# Minibinder replacements against 7,8-dihydroneopterin aldolase

The starting design is a 65-residue helical minibinder that lays its first helix across strands, loops and a short helix of Deinococcus 7,8-dihydroneopterin aldolase.

Starting design: QYLTDNEVYDKVYQWVLILAIKGKDFPFSKEEIKHFEYILKGLKKLADKGDEQAKNILKFYKRVQ

Target: MNSRVVLQGLEFFARHGVFAAETELGARFVVDAELHYPFADLNDDLSGAVNYAEAYALIAQLVTQERFDLIETLAARIARGLLAAHLPLQRVTVRVHKPAAPVAGIFRDIYAELTLDRETQSA

Predicted complex (target, then binder):
């Protein structure tokens, strides 16, 4: 089964980055989240699904109410938070985009991507 | 190529942050300077229309140049 709900293009103003100027000025960040869980046997009942309004709220809280030096860290925090909060979720993919990254050059985007599975075993 | 408002903002934030981090004498290429000047015109148009975010960025830019 390869079923998912995607929250795509979630836009936030935030202050992530390693430089003080990034914290002072802020910038636009964009998040995508792929919520992988089985759709079979939902019986048209929200209790068996991932509530994407709640998933959105968790993402928004992490992006706007916390501050991280690295978008990799933010992506990992979002992915772990989504898995912990949503029991049906089997896999999550998170992309954190930083199109205003202060890298000299001409580019469309820079993003970090992380995929986590619920059933990954601890050593 | 036509830029959306978000694309204008992203590029202005990128360049203004580079100036703040690396200093106004950072050796941008001629092509990078041309690109930034084009984007800055777009930002100024937004500010002239009353866009508060554009006004704030222009204020920050004035401080770091």
């Amino acid at each position: 089964m390869n079923s998912r709900v995607v929250l795509q293009g979630l836009e936030f103003f935030a202050r992530h980055g390693v430089f003080a100027a990034e914290t002072e000025l802020g910038a636009r960040f964009v998040v995508d989240a792929e919520l992988h869980y089985p759709f079979a046997d939902l019986n048209d009942d929200l209790s068996g699904a991932v509530n994407y309004a709640e998933a959105y709220a968790l993402i928004a809280q992490l992006v706007t109410q916390e501050r991280f030096d690295l978008i990799e860290t933010l992506a990992a925090r979002i992915a772990r938070g989504l898995l912990a909060a949503h029991l049906p979720l089997q896999r999550v993919t998170v992309r954190v985009h930083k199109p205003a990254a202060p890298v000299a050059g001409i580019f469309r985007d820079i993003y970090a991507e992380l995929t986590l599975d619920r059933e990954t075993q601890s050593a | 190529q036509y830029l959306t408002d978000n694309e204008v903002y992203d590029k202005v934030y990128q360049w203004v942050l580079i100036l703040a981090i690396k200093g106004k004498d950072f050796p941008f290429s001629k092509e990078e300077i041309k690109h930034f000047e084009y984007i800055l015109k777009g930002l100024k148009k937004l500010a002239d229309k009353g866009d508060e975010q554009a006004k704030n960025i222009l204020k920050f830019y004035k401080r770091v140049q």

All structures here are predicted, and every binding outcome is computed from them rather than measured.

On binder helix 1, Asn6 hydrogen-bonds to target Glu11, Asp10 pairs with target Arg28, and Gln14 hydrogen-bonds to the target backbone at Val103 and Gly105. Binder Tyr13, Leu17, Ile18 and Ile21 supply nonpolar packing, while helix 3 meets target Glu24 and Leu25. Each variant is compared with the parent sequence, the best binder design so far.

## Asp10Glu + Ile21Leu + Arg63Ala

Asp10 and Arg63 form salt bridges with target Arg28 and Glu24, respectively; Ile21 rests against target Phe19 and Pro102. Is this combination positive, negative or null for predicted affinity?

Prediction: Strongly negative, most likely. No reliable bound arrangement emerges, and the loss cannot be assigned to any one replacement.

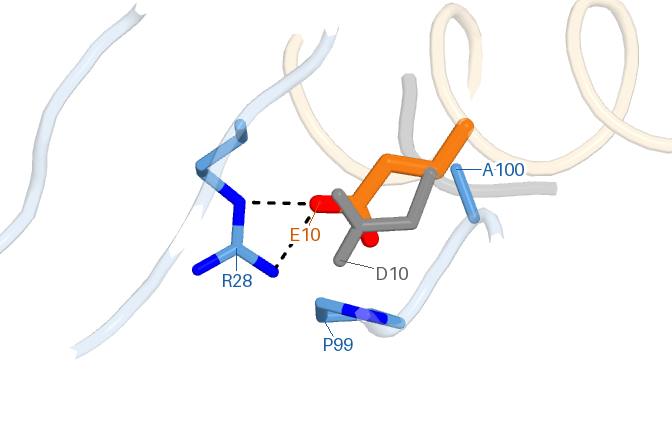
Asp10Glu beside target Arg28, Pro99 and Ala100, with the old side chain gray, the new one orange and target residues blue. Here and below, any dashes link polar atoms that lie close in one sampled model; only those that persist from model to model count as bonds in the text.

## Arg63Tyr

Arg63, on helix 3, pairs with target Glu24. What is tyrosine expected to do to binding?

Prediction: Likely diminish it. Tyr63 finds no lasting contact, and binder Phe60 also loses target Glu24. A neutral ring presumably cannot replace the charge attraction.

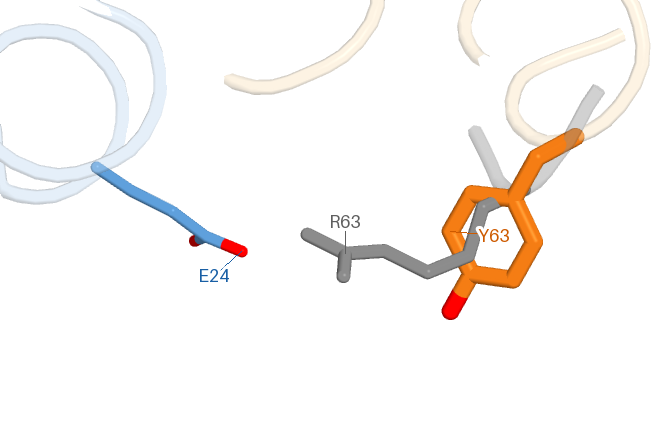
Arg63Tyr near target Glu24.

## Arg63Lys

Lysine takes the same place opposite target Glu24. Is this variant predicted to bind worse than the parent sequence?

Prediction: No, they're comparable. Lysine preserves the salt bridge, suggesting that positive charge matters more than shape here. Arg63 stays.

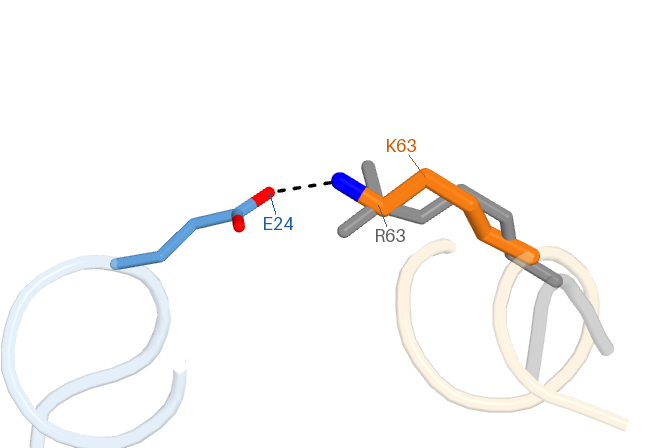
Arg63Lys near target Glu24.

## Tyr13Phe + Leu17Phe

On helix 1, Tyr13 contacts target Phe13, Leu25, Gly26 and Ala27, while Leu17 meets target Ala21, Glu22 and Leu25. Is the pair positive, negative or null for predicted affinity?

Prediction: Negative, most likely. Those contacts persist and Phe17 adds target Ala27, so contacts alone don't explain the decline. A rigid ring may fit position 17 poorly, but neither replacement is tested separately.

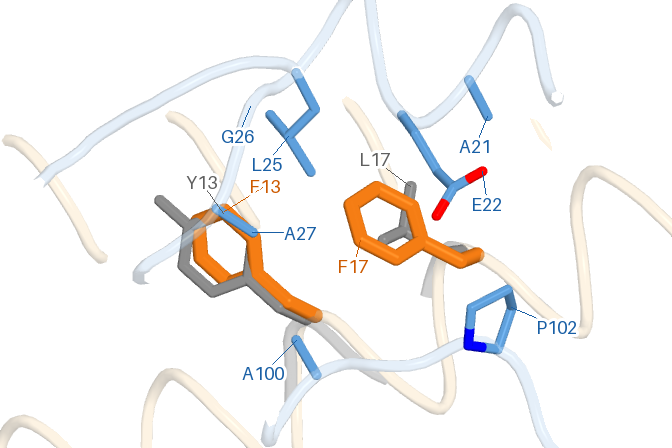
Tyr13Phe + Leu17Phe among target Ala21, Glu22, Leu25, Gly26 and Ala27.

## Ser29Thr

Ser29 lies in a binder loop without a stable target contact. What is threonine expected to do to binding?

Prediction: Likely nothing. Its extra methyl group finds no partner either, and Ser29 stays.

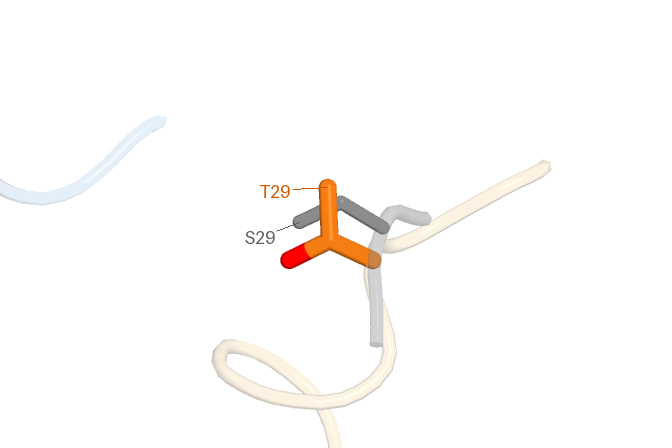
Ser29Thr, with no target residue close enough to show.

## Val12Ala + Phe26Tyr

Val12, on helix 1, has no regular target partner; loop residue Phe26 leans on target Ala104. Is this variant predicted to bind worse than the parent sequence?

Prediction: No, it's better, and both replacements carry forward. Tyr26 keeps target Ala104, Ala12 stays off the interface, and binder Tyr13 gains target Ala100. Helix 1 may settle differently, through either change.

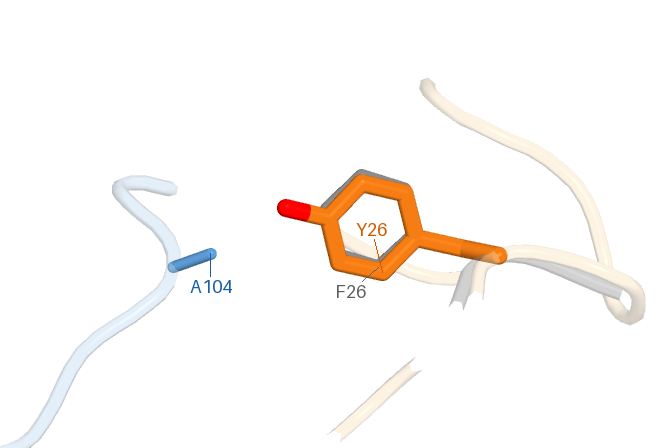
Phe26Tyr beside target Ala104.

## Lys11Ile + Trp15Tyr + Tyr26Ala

On helix 1, Lys11 hydrogen-bonds to the backbone of target Phe107 and Trp15 grazes target Gly105. Tyr26 contacts target Ala104. Is the trio positive, negative or null for predicted affinity?

Prediction: Null, most likely. All three contacts disappear, but binder Pro27 now meets target Ala104, perhaps compensating. The parent sequence stands.

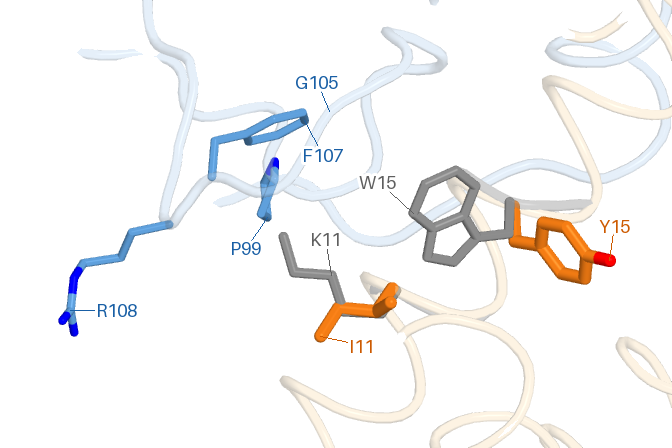
Lys11Ile + Trp15Tyr near target Pro99, Gly105, Phe107 and Arg108.

## Lys11Arg + Glu31Gln

Lys11 bonds to target Phe107's backbone, while Glu31, on helix 2, lacks a consistent target contact. What are these replacements expected to do to binding?

Prediction: Likely enhance it, and both are kept. Arg11 hydrogen-bonds to target Pro99's backbone, and Gln31 rests against target Ile106. Arginine's multiple hydrogen-bond donors or the added packing could be responsible.

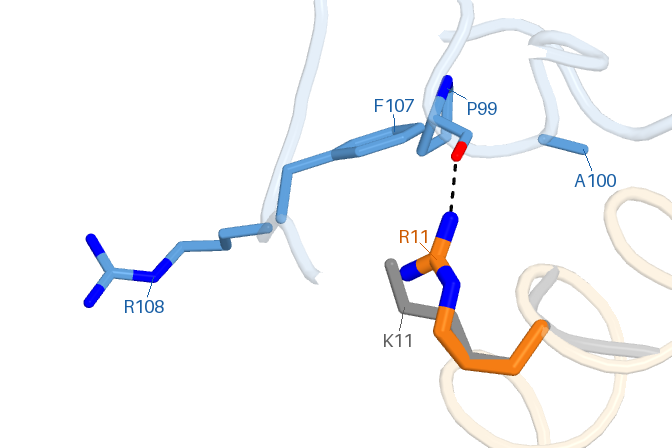
Lys11Arg near target Pro99, Ala100, Phe107 and Arg108.

## Tyr13Thr

Binder Tyr13 now spans target Phe13, Leu25, Gly26, Ala27 and Ala100. Is the threonine variant predicted to bind worse than the parent sequence?

Prediction: No, it's better, and Thr13 is adopted. It touches only target Ala27 and Ala100, but binder Asp10, Leu17 and Phe60 gain target Ala100, Pro102 and Ala21, respectively. A compact side chain plausibly lets the binder sit closer.

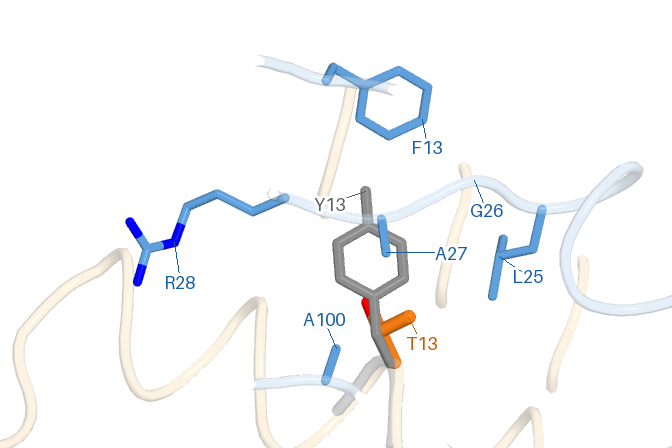
Tyr13Thr among target Phe13, Leu25, Gly26, Ala27 and Ala100.

## Asn56Ala

Asn56, on helix 3, only brushes target Leu25. Is alanine positive, negative or null for predicted affinity?

Prediction: Null, most likely. Alanine makes similarly faint contact, suggesting the amide contributes little. Asn56 stays.

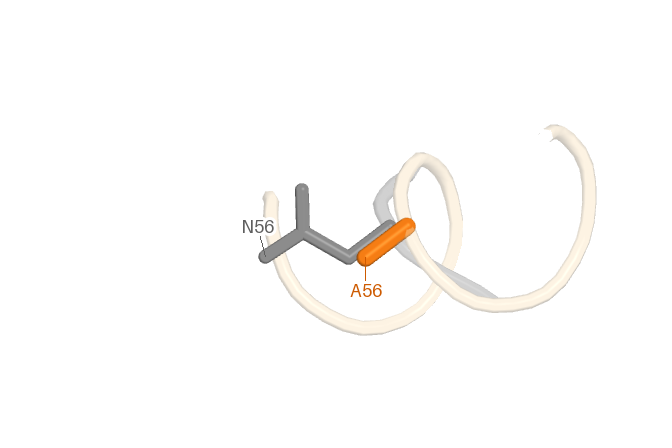
Asn56Ala, with no target residue near enough to draw.

## Arg11His

In this comparison, Arg11 hydrogen-bonds to the target backbone at Phe107. What is histidine expected to do to binding?

Prediction: Likely nothing, so Arg11 remains. His11 keeps that bond and adds target Arg108, possibly offset by binder Asp10 and Phe60 losing target Ala100 and Ala21.

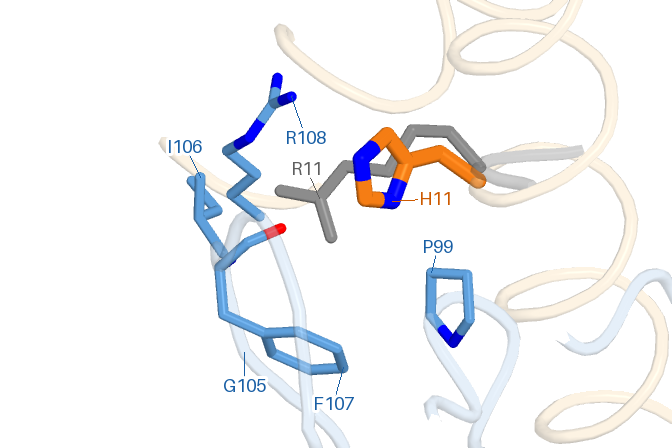
Arg11His near target Pro99, Phe107 and Arg108.

## Thr13Gln

Thr13 sits against target Ala27 and Ala100. Is the glutamine variant predicted to bind worse than the parent sequence?

Prediction: Yes, worse. Gln13 meets target Leu25 and Ala27 and hydrogen-bonds to target Gly26's backbone, but leaves Ala100. Binder Leu17 and Phe60 also lose target Pro102 and Ala21. Like tyrosine, the longer side chain may prop the surfaces apart.

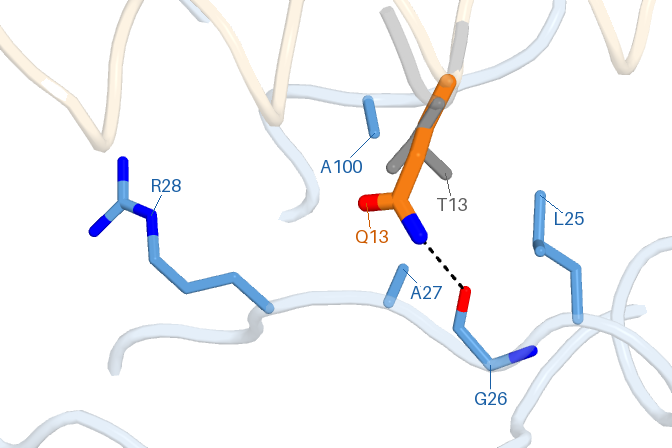
Thr13Gln among target Leu25, Gly26, Ala27 and Ala100.

## Trp15Phe + Gln31Glu + Ile39Ala

Gln31 contacts target Ile106; neither Trp15 on helix 1 nor Ile39 on helix 2 consistently reaches the target. Is this combination positive, negative or null for predicted affinity?

Prediction: Positive, most likely, and all three carry forward. The restored Glu31 keeps target Ile106, joined by binder Glu32, while Phe15 and Ala39 stay off the interface. Smaller side chains may let helix 2 shift, though no replacement earns individual credit.

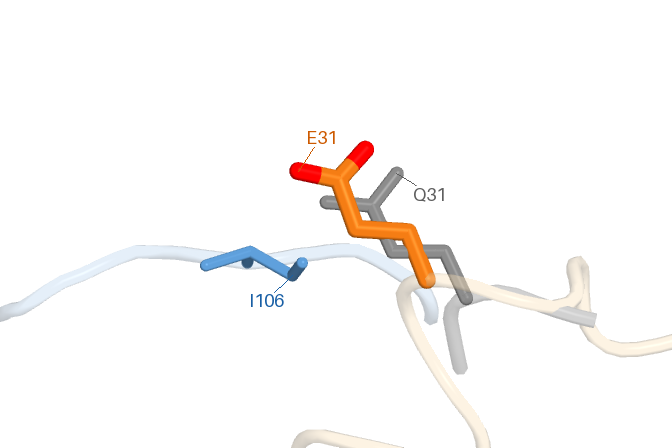
Gln31Glu beside target Ile106.

## Arg11Gln + Phe60Met

Arg11 bonds to target Pro99's backbone, and Phe60, on helix 3, covers target Glu24 and Leu25. What is this pair expected to do to binding?

Prediction: Likely nothing, and neither is kept. Gln11 loses the bond, Met60 preserves the packing, and binder Ile57 gains target Leu25. Methionine seems an adequate nonpolar substitute.

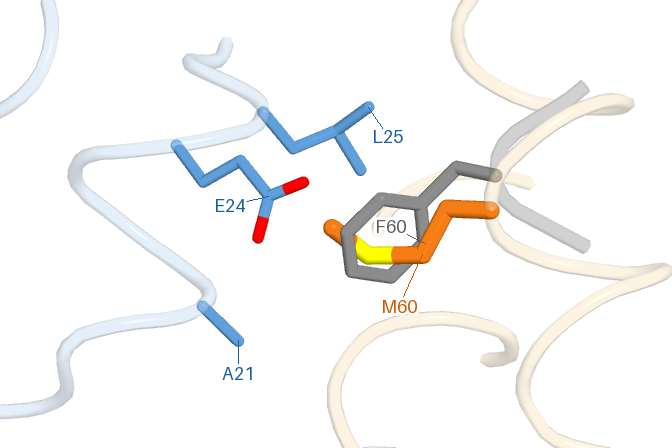
Phe60Met near target Ala21, Glu24 and Leu25.

## Arg11Lys + Gln14Asn

Arg11 bonds to the target backbone at Pro99; Gln14 does so at Val103 and Gly105 while touching target Ala100 and Phe107. Is this variant predicted to bind worse than the parent sequence?

Prediction: No, they're comparable, and the parent sequence stands. Lys11 has no stable partner, and binder Glu32 loses target Ile106. Asn14 retains target Ala100 and bonds to the target backbone at Ala101 and Val103, so a shorter amide apparently still suits this loop.

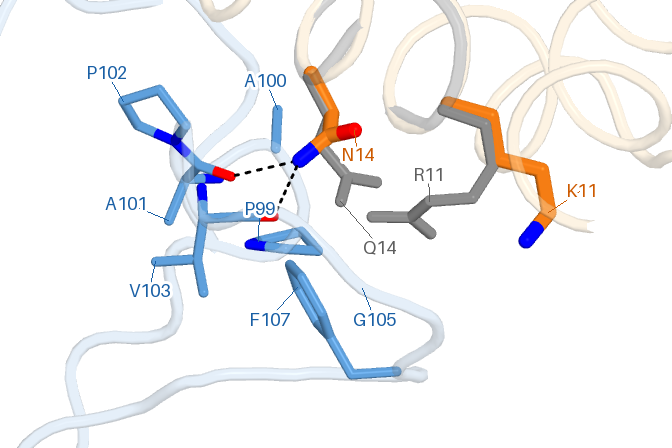
Arg11Lys + Gln14Asn near target Pro99, Ala101, Val103 and Gly105.

## Arg11Leu + Val16Phe + Glu31Trp

Arg11 bonds to target Pro99's backbone, Val16 on helix 1 skims target Leu25, and Glu31 touches target Ile106. Is this set positive, negative or null for predicted affinity?

Prediction: Negative, most likely. Leu11 merely grazes target Ile106, Phe16 has no lasting contact, and binder Ile18 loses target Val103. Binder Trp31 and Phe36 do meet target Ile106, and Thr13 gains target Leu25. Added bulk may disturb helix 1, but the cause is not isolated.

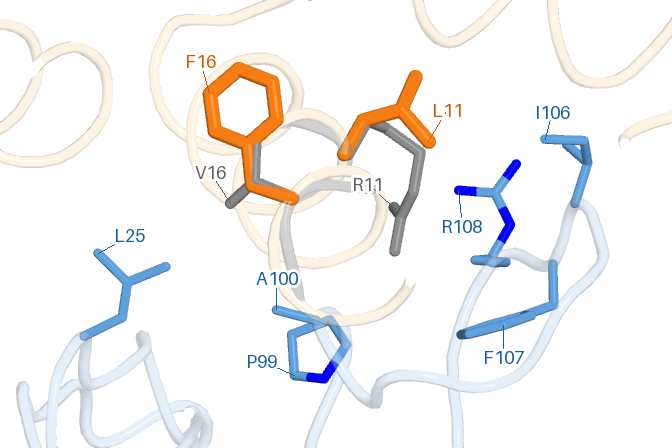
Arg11Leu + Val16Phe near target Leu25, Pro99 and Ile106.

## The resulting design

The best design overall is Lys11Arg + Val12Ala + Tyr13Thr + Trp15Phe + Phe26Tyr + Ile39Ala, with position 31 back to glutamate. Its interface is confidently modelled, and its predicted binding is far better than the starting design's.

Final sequence: QYLTDNEVYDRATQFVLILAIKGKDYPFSKEEIKHFEYALKGLKKLADKGDEQAKNILKFYKRVQ

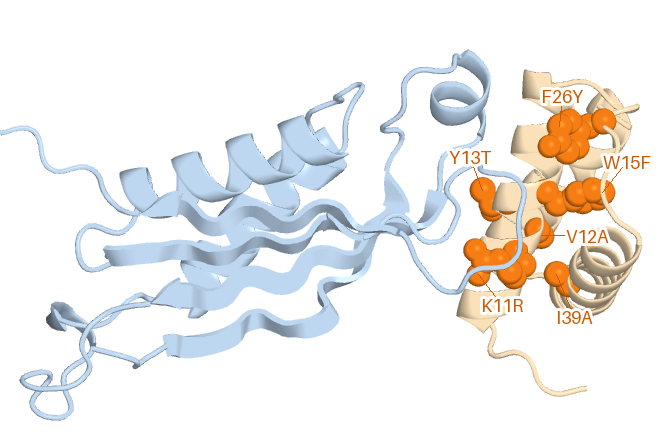
The final complex, with the target pale blue, the binder pale orange and side chains that differ from the start as orange spheres.

## What this target wants

The predictions favor an interface carried by binder helix 1: compact threonine at 13 against target Ala100, an amide at 14 for the target's loop backbone, and aliphatic residues at 17, 18 and 21 around target Pro102. Binder Asn6 and Asp10 supply polar partners for target Glu11 and Arg28, though neither is varied alone.

Elsewhere they favor positive charge at 63 facing target Glu24, a nonpolar residue at 60 over target Leu25, and helix 2 against target Ile106. Binder positions 11, 26, 29 and 56 tolerate some variation.

They disfavor losing the charge at 63, long or bulky side chains at 13 and, less certainly, aromatics at 16, 17 or 31. A close overall fit appears to matter more than extra contacts from any one residue.